Minibinder variants against a cyclic nucleotide-binding domain

The target was a cyclic nucleotide-binding domain-containing protein from Hyphomicrobiales.

Target sequence: MTIEKCINEYDASEMIFEEGSTGRELFVVLDGKVDIVKNSGADRTVIVTLGKGEFFGEMAVIDGSARSASAVAAIAGTRVMRINHARFVYLVSQQPAFALMIMDALSKRLRASNAVNFRTAAP

Starting binder sequence: QALRISRRARARVTRAIRIARRIAARGGSSSSPRLSRSILREAILYYIVTVVTALEEEEEEERQ

Co-folded model of the target and the binder:
Amino acid sequence: MTIEKCINEYDASEMIFEEGSTGRELFVVLDGKVDIVKNSGADRTVIVTLGKGEFFGEMAVIDGSARSASAVAAIAGTRVMRINHARFVYLVSQQPAFALMIMDALSKRLRASNAVNFRTAAP
Amino acid sequence: QALRISRRARARVTRAIRIARRIAARGGSSSSPRLSRSILREAILYYIVTVVTALEEEEEEERQ
Repeated sequence: MTIEKCINEYDASEMIFEEGSTGRELFVVLDGKVDIVKNSGADRTVIVTLGKGEFFGEMAVIDGSARSASAVAAIAGTRVMRINHARFVYLVSQQPAFALMIMDALSKRLRASNAVNFRTAAP
Repeated sequence: QALRISRRARARVTRAIRIARRIAARGGSSSSPRLSRSILREAILYYIVTVVTALEEEEEEERQ
């Protein structure tokens, strides 16, 4: 009937998933912004903010681990598509460019992390 | 678990892949790296949305 069964919409500050929870779905941002955050008591640290066409939650789908961070809608009207493990594998199998896009995004996130470490460790 | 797909759903998937490749090819003719990546991202997003929608509709039909 409709694709709403695999699409969720959120208000600002609404939790998509919580650090430490179990889940087997990857998400792609369709509209809006998603913050990936680590919480320490009342404090939250935004590790990265993701926009349209970017993905999150891939680690749990790839290796079966618990969520390593929380995902929170940063603005109202944020929409994401949920992709379970079987569909993720299928998408990769039919268009390897999807996997290359994931690897490129992870590489950029790693470089950004190294750049911050460089800046904080350098004189 | 391997995903099982009817012949009809596979045809929709094949069409979506062809269209996404056509979209991506327009980025290859661009001299701007930023524009090329944006077009590639759009092509992949189109692919993901279209294929997942087809799979969801197929699964819903199989339940009836």

All structures and binding outcomes here were predicted by computer, and none was measured.

Variant 1. L3A, V13I and I17V replaced binder Leu3 and Val13, which lay against target Tyr90, and Ile17, which touched target Gln94. With these replacements, the binder's predicted hold on the target loosened, and the starting design remained the template. Ile13 still met Tyr90, but Ala3 had no lasting contact and Val17 only grazed Gln94 and Gln95. Thinner packing over this patch probably contributed.

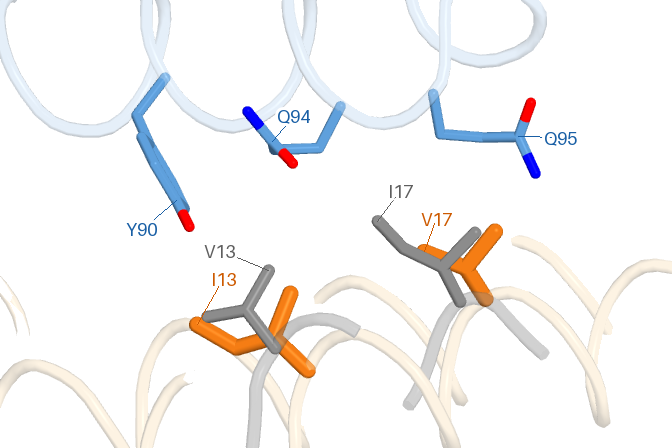
I17V and V13I near target Tyr90, Gln94 and Gln95, with old side chains gray, new ones orange and target residues blue. Dashes in these pictures mark polar contacts in a single prediction; only those that persist from model to model count as bonds in the text.

Variant 2. L3E, I17L and T53I changed residues that touched target Tyr90, Gln94 and Ile3, respectively. The predicted effect on binding was detrimental. Leu17 and Ile53 kept their partners, but Glu3 left Tyr90, plausibly because a carboxylate covers an aromatic ring poorly. Binder Tyr47 also lost its hydrogen bond to target Gln95, and binder Ile48 its contact with target Val28.

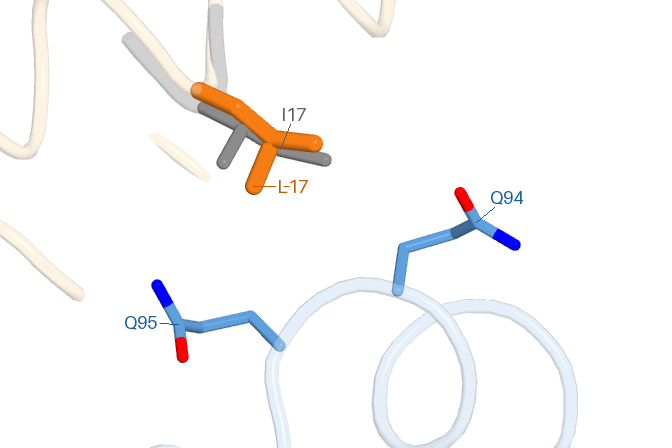
I17L beside target Gln94 and Gln95.

Variant 3. R41L, Y47L and V49E altered the binder's second helix. Arg41 had touched target Gly53, Val49 had touched Met81, and Tyr47 had hydrogen-bonded to the target backbone at Leu91 and Gln95. The result was predicted to be a far looser binder than the template. It could not be placed reliably. Removing the tyrosine hydroxyl and putting a charge against methionine were both plausible causes.

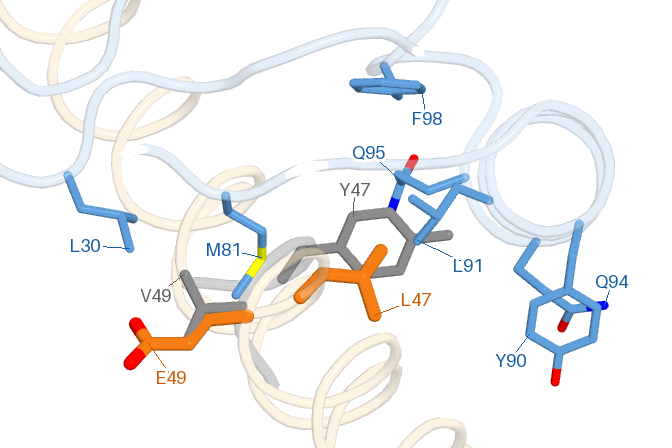
Y47L and V49E with target Met81, Leu91 and Gln95.

Variant 4. T53I, E56L, E57W and E59T came together. Binder Glu56 and Glu59 had formed salt bridges with target Arg87, Glu56 also touching Lys5; Thr53 had met target Ile3, and Glu57 had no regular partner. Relative to the template, predicted affinity was greatly lowered. No dependable binding position emerged, possibly because both acidic partners of Arg87 were gone.

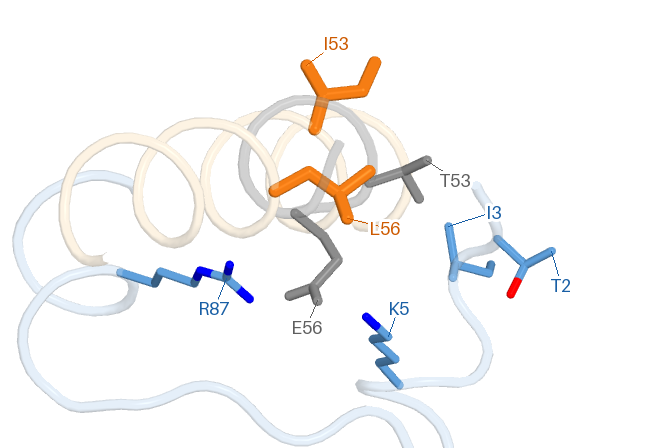
E56L and T53I, laid onto the template's pose, near target Ile3, Lys5 and Arg87.

Variant 5. R37W, Y47F, V49L and V52L replaced an arginine near the like-charged target Lys108, the backbone-bonding tyrosine, and two valines against target Met81, the second also touching Cys6. Predicted binding deteriorated sharply, leaving the complex uncertain. Lost hydrogen bonds or crowding by the larger leucines may have outweighed any relief of charge repulsion.

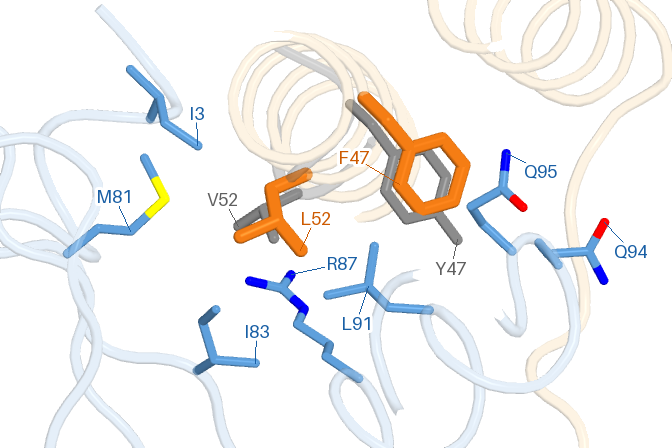
V52L and Y47F with target Met81, Ile83, Leu91 and Gln95.

Variant 6. L3E, I17L, Y47F and T53I repeated variant 2 and also removed the Tyr47 hydroxyl facing target Leu91 and Gln95. The modelled hold on the target loosened compared with the template. Phe47 rested against Leu91, Gln94 and Gln95 without hydrogen bonds, Glu3 again left Tyr90, and Leu17 made only glancing contact. Phenylalanine could evidently occupy this site, so Y47F alone probably did not explain variant 5.

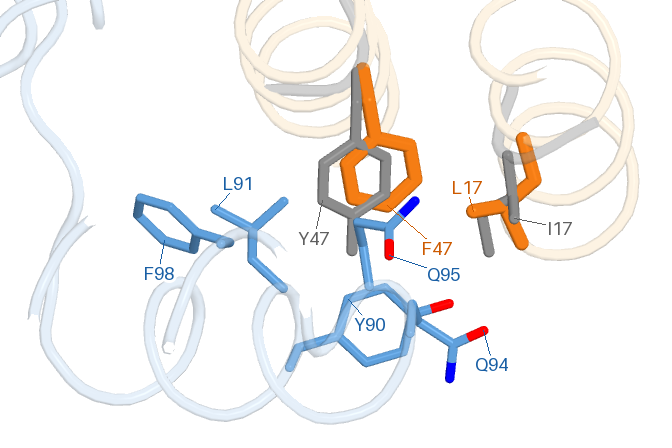
Y47F and I17L near target Leu91, Gln94 and Gln95.

Variant 7. I17H, R21S and E60W replaced binder Ile17, against target Gln94; Arg21, which grazed Gln95; and Glu60, which touched Met1 and paired with Lys5. The computed effect on binding was strongly detrimental. His17 met target Gln95 and Trp60 met target Ile3, but the salt bridge and both Tyr47 hydrogen bonds vanished. Changes in the first helix may have unsettled the tyrosine.

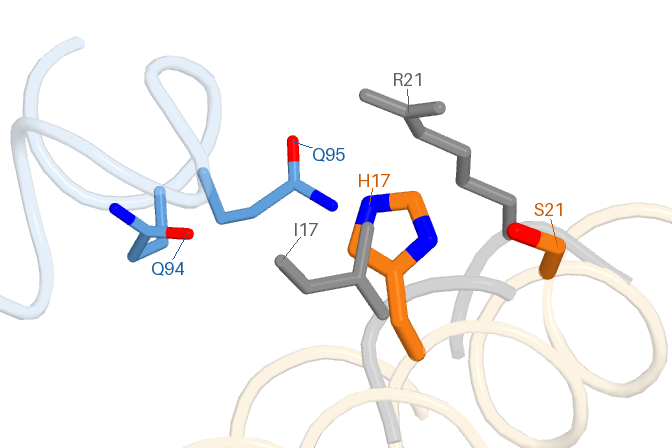
I17H and R21S beside target Gln94 and Gln95.

Variant 8. The replacements were L3I, S38E, I48V and T53Q. Binder Leu3 had touched target Tyr90, Ile48 had met Val28 and Phe98, and Thr53 had met target Ile3, while Ser38 had no stable contact. The result was a tighter predicted binder and became the template. Binder Ile3 reached target Ala86 as well as Tyr90, and Val48 sat against Phe55, Leu91 and Phe98. Binder Arg10 gained a hydrogen bond to Gln94, although Gln53 and Ile5 lost their packing. The smaller valine may have let the helices settle differently, but no replacement was tested alone.

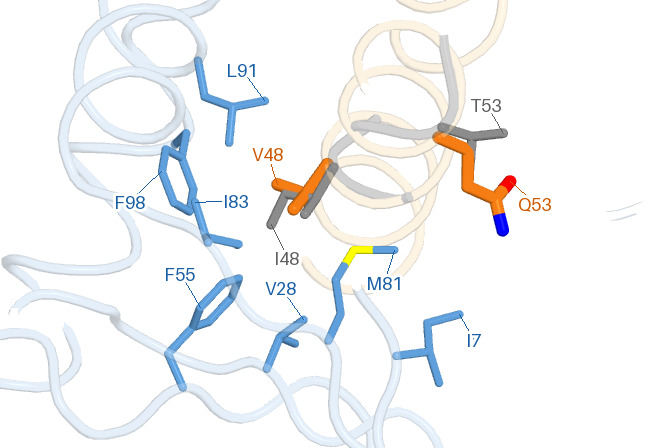
I48V and T53Q with target Val28, Phe55, Leu91 and Phe98.

Variant 9. S30A and A54I changed binder residues without lasting target contacts, and E56D shortened an acid paired with target Arg87. Relative to the template, predicted affinity was raised, and all three were carried forward. Asp56 kept the salt bridge, Ala30 and Ile54 gained no partners, and binder Val48 lost target Leu91. The contacts did not explain the gain.

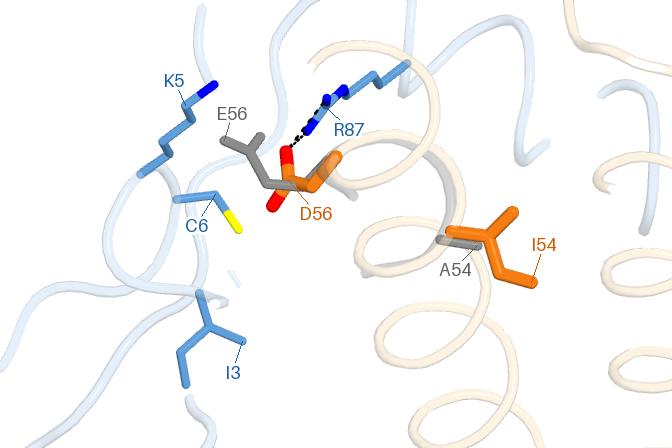
E56D and A54I near target Lys5 and Arg87.

Variant 10. I17V, G28R, I44F and E58D were combined. Binder Ile17 had touched target Gln94, and Ile44 had lain against Ala97, Phe98 and Met101; the other two had no regular partners. Predicted binding improved, making this the new template. Phe44 spanned target Val28, Gly53, Phe55, Phe98, Met101 and Ile102, suggesting that the ring filled a hydrophobic hollow between strands and helix. Val17 kept Gln94, while binder Val13 gained Tyr90 and Gln94 and binder Arg41 gained Glu54, so the benefit may have been shared.

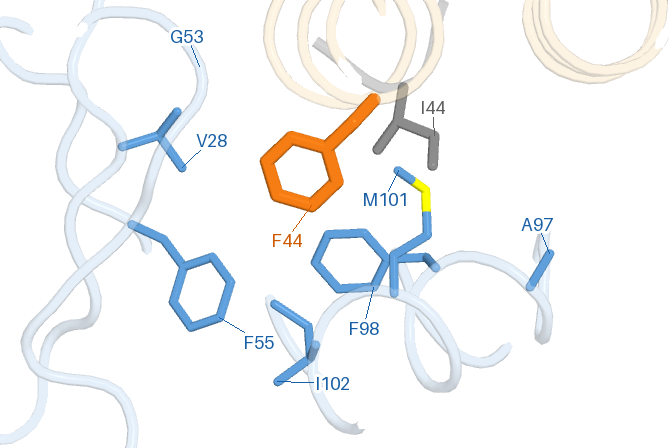
I44F among target Val28, Phe55, Phe98, Met101 and Ile102.

Variant 11. I5A, V17M, L40A and R41A were introduced. Binder Ile5 and Leu40 had brushed target Tyr90 and Met101, respectively, Val17 had touched Gln94, and Arg41 had lain along Gly53 and Glu54. The predicted hold loosened greatly. Met17 extended to target Gln95, Ala97 and Phe98, Ala41 kept only faint contact, and binder Tyr47 lost both hydrogen bonds. As with histidine, a longer residue at position 17 may have displaced the tyrosine.

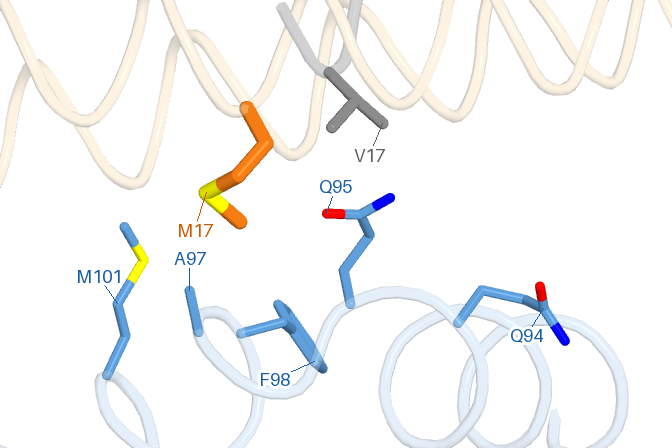
V17M near target Gln94, Gln95, Ala97 and Phe98.

Variant 12. I3Y, V13P, R41Q and Y47T changed two residues against target Tyr90, one along Gly53 and Glu54, and the tyrosine bonded to Leu91 and Gln95. The predicted effect was severely detrimental, and no trustworthy complex resulted. Proline probably distorted the first helix, and threonine was likely too short to stand in for tyrosine.

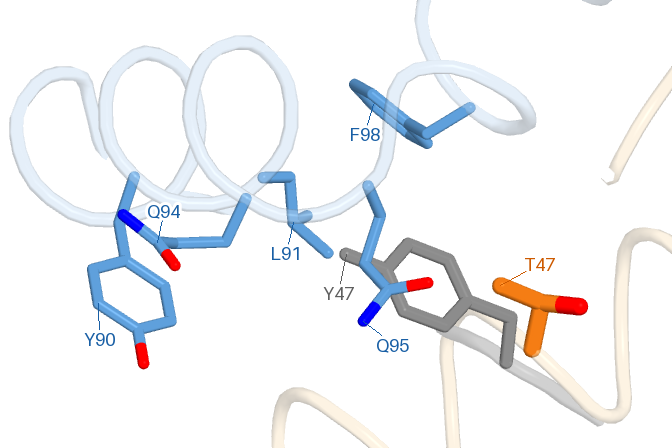
Y47T with target Leu91, Gln95 and Phe98.

Variant 13. I3E, R10K and Y47F replaced binder Ile3, against target Ala86 and Tyr90, and the residues hydrogen-bonded to target Gln94 and to the nearby backbone. The result was a looser predicted binder than the template. Glu3 and Lys10 held no lasting contacts, while Phe47 kept the ring packing without the hydrogen bonds. Packing by that ring apparently could not offset the combined losses.

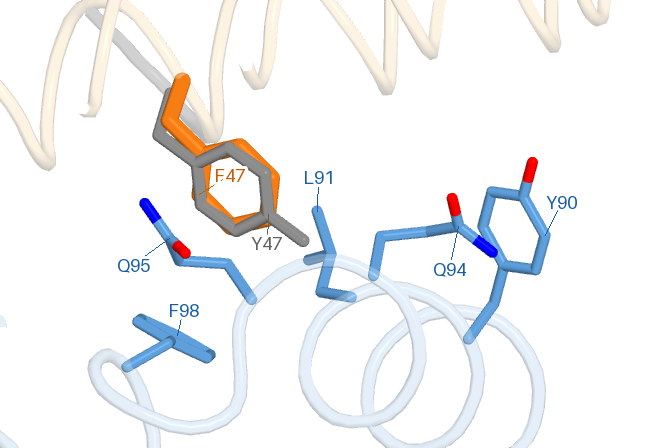
Y47F beside target Leu91, Gln94, Gln95 and Phe98.

Variant 14. V49L, L55V and E59D changed binder Val49, against target Met81; Leu55, against Arg87 and Tyr90; and Glu59, paired with Arg87. Relative to the template, computed affinity was lowered. Leu49 added target Leu30, but Val55 kept only Tyr90 and Asp59 lost the salt bridge. Both shortened side chains seemingly fell short of Arg87, although aspartate had sufficed at position 56.

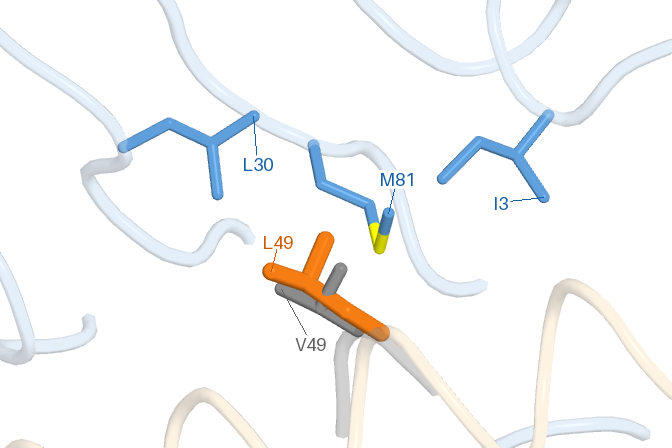
V49L near target Leu30 and Met81.

Variant 15. Q1E, Y47K, L55M and D56R replaced binder Gln1, which grazed target Ala86, the backbone-bonding Tyr47, and two partners of target Arg87. Predicted binding deteriorated greatly, with no reliable placement. Arg56 probably repelled Arg87, and lysine offered no ring for the site between target Leu91 and Phe98.

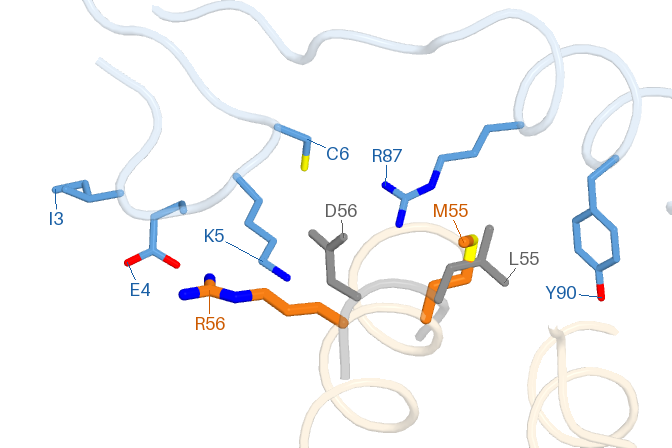
D56R and L55M, laid onto the template's pose, near target Lys5, Arg87 and Tyr90.

Variant 16. L45Y, Y47S, V48I and V52E altered the middle of the second helix. Leu45 had touched target Lys52 and Gly53, Tyr47 had bonded to the target backbone, Val48 had met Phe98, and Val52 had met Cys6 and Met81. The modelled hold loosened drastically, and the binder's position was unresolved. Losing the tyrosine and placing a charge on a nonpolar patch were likely contributors.

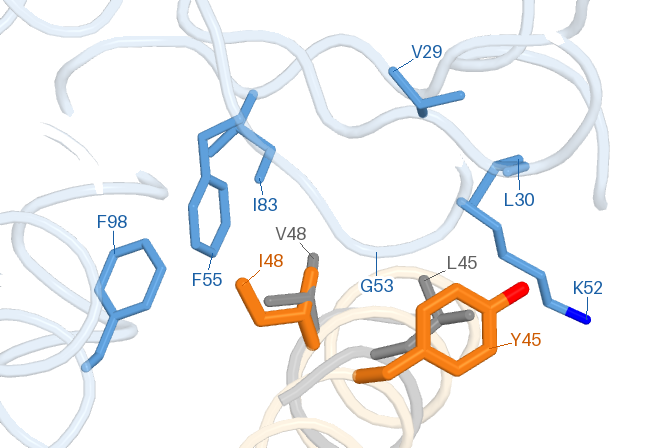
V48I and L45Y with target Lys52, Gly53, Phe55 and Phe98.

Variant 17. I3E, L40D, F44I and D56E changed binder Ile3, against target Ala86 and Tyr90; Leu40, which skimmed Met101; Phe44, in the hydrophobic hollow; and Asp56, paired with Arg87. The predicted effect was detrimental. Glu56 preserved the salt bridge, but Glu3 and Asp40 had no stable partners, and Ile44 reached only target Ala97, Phe98 and Met101. Reduced nonpolar packing at positions 3 and 44 was a likely cause.

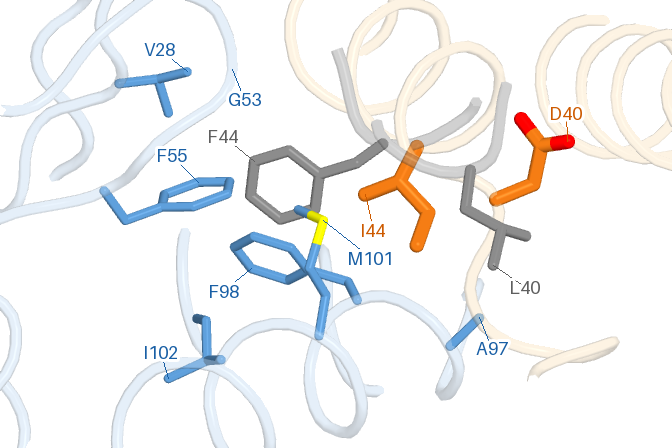
F44I and L40D near target Phe55, Ala97, Phe98 and Met101.

Variant 18. R10E, F44L, L45S and V51L replaced the arginine bonded to target Gln94, the ring in the hollow, the leucine against target Lys52 and Gly53, and the valine against target Tyr90 and Leu91. The result was predicted to be a much looser binder than the template. Its contacts could not be assigned, but smaller side chains at 44 and 45 may have left gaps while Leu51 crowded its site.

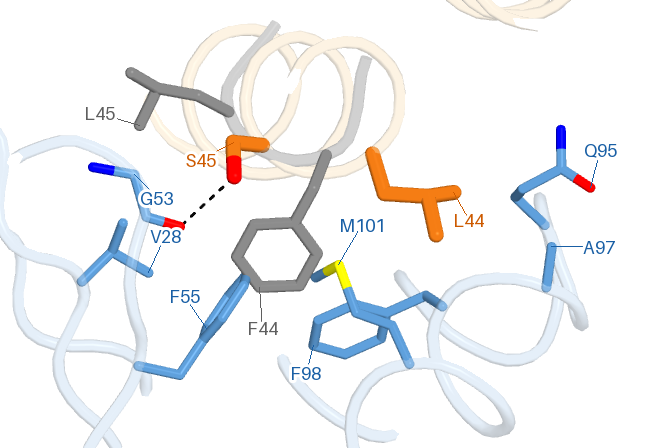
F44L and L45S with target Val28, Gly53, Phe55 and Phe98.

Variant 19. V17T, L45E and L55E put polar groups where binder Val17 had met target Gln94, Leu45 had met Lys52 and Gly53, and Leu55 had met Arg87 and Tyr90. Relative to the template, predicted affinity was greatly lowered, and no convincing complex emerged. Despite the nearby positive charges, the two leucine sites probably depended on nonpolar packing that glutamate could not supply.

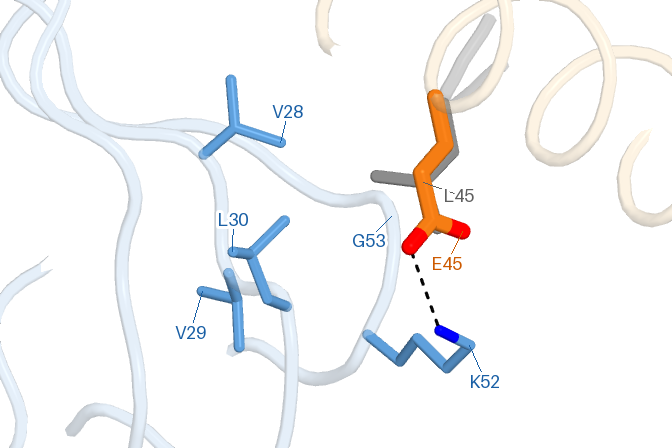
L45E beside target Leu30, Lys52 and Gly53.

The best design was variant 10, which combined the replacements of variants 8, 9 and 10 and was predicted to bind far better than the start.

Final binder sequence: QAIRISRRARARVTRAVRIARRIAARGRSASSPRLSREILREAFLYYVVTVVQILDEDEEEERQ

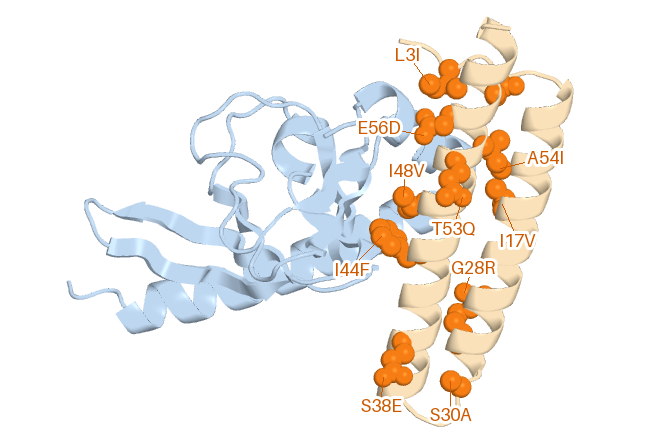
The final complex, with the target pale blue, the binder pale orange and side chains that differ from the start as orange spheres.

The predictions favored a largely nonpolar face on the binder's second helix: Phe44 in the hollow around target Phe55 and Phe98, leucines at 45 and 55, and compact valines at 48, 49, 51 and 52. They also favored Tyr47, hydrogen-bonded to the target backbone at Leu91 and Gln95, and acids able to reach target Arg87, namely Asp56 and Glu59. Alongside that helix, binder Ile3, Arg10, Val13 and Val17 covered target Tyr90 and Gln94.

The predictions disfavored variants that replaced Tyr47, put histidine or methionine at binder position 17 or proline at 13, introduced glutamate at 3, 45, 49, 52 or 55, or broke the salt bridges to target Arg87. Because every variant carried several replacements, these preferences for single positions remained inferences.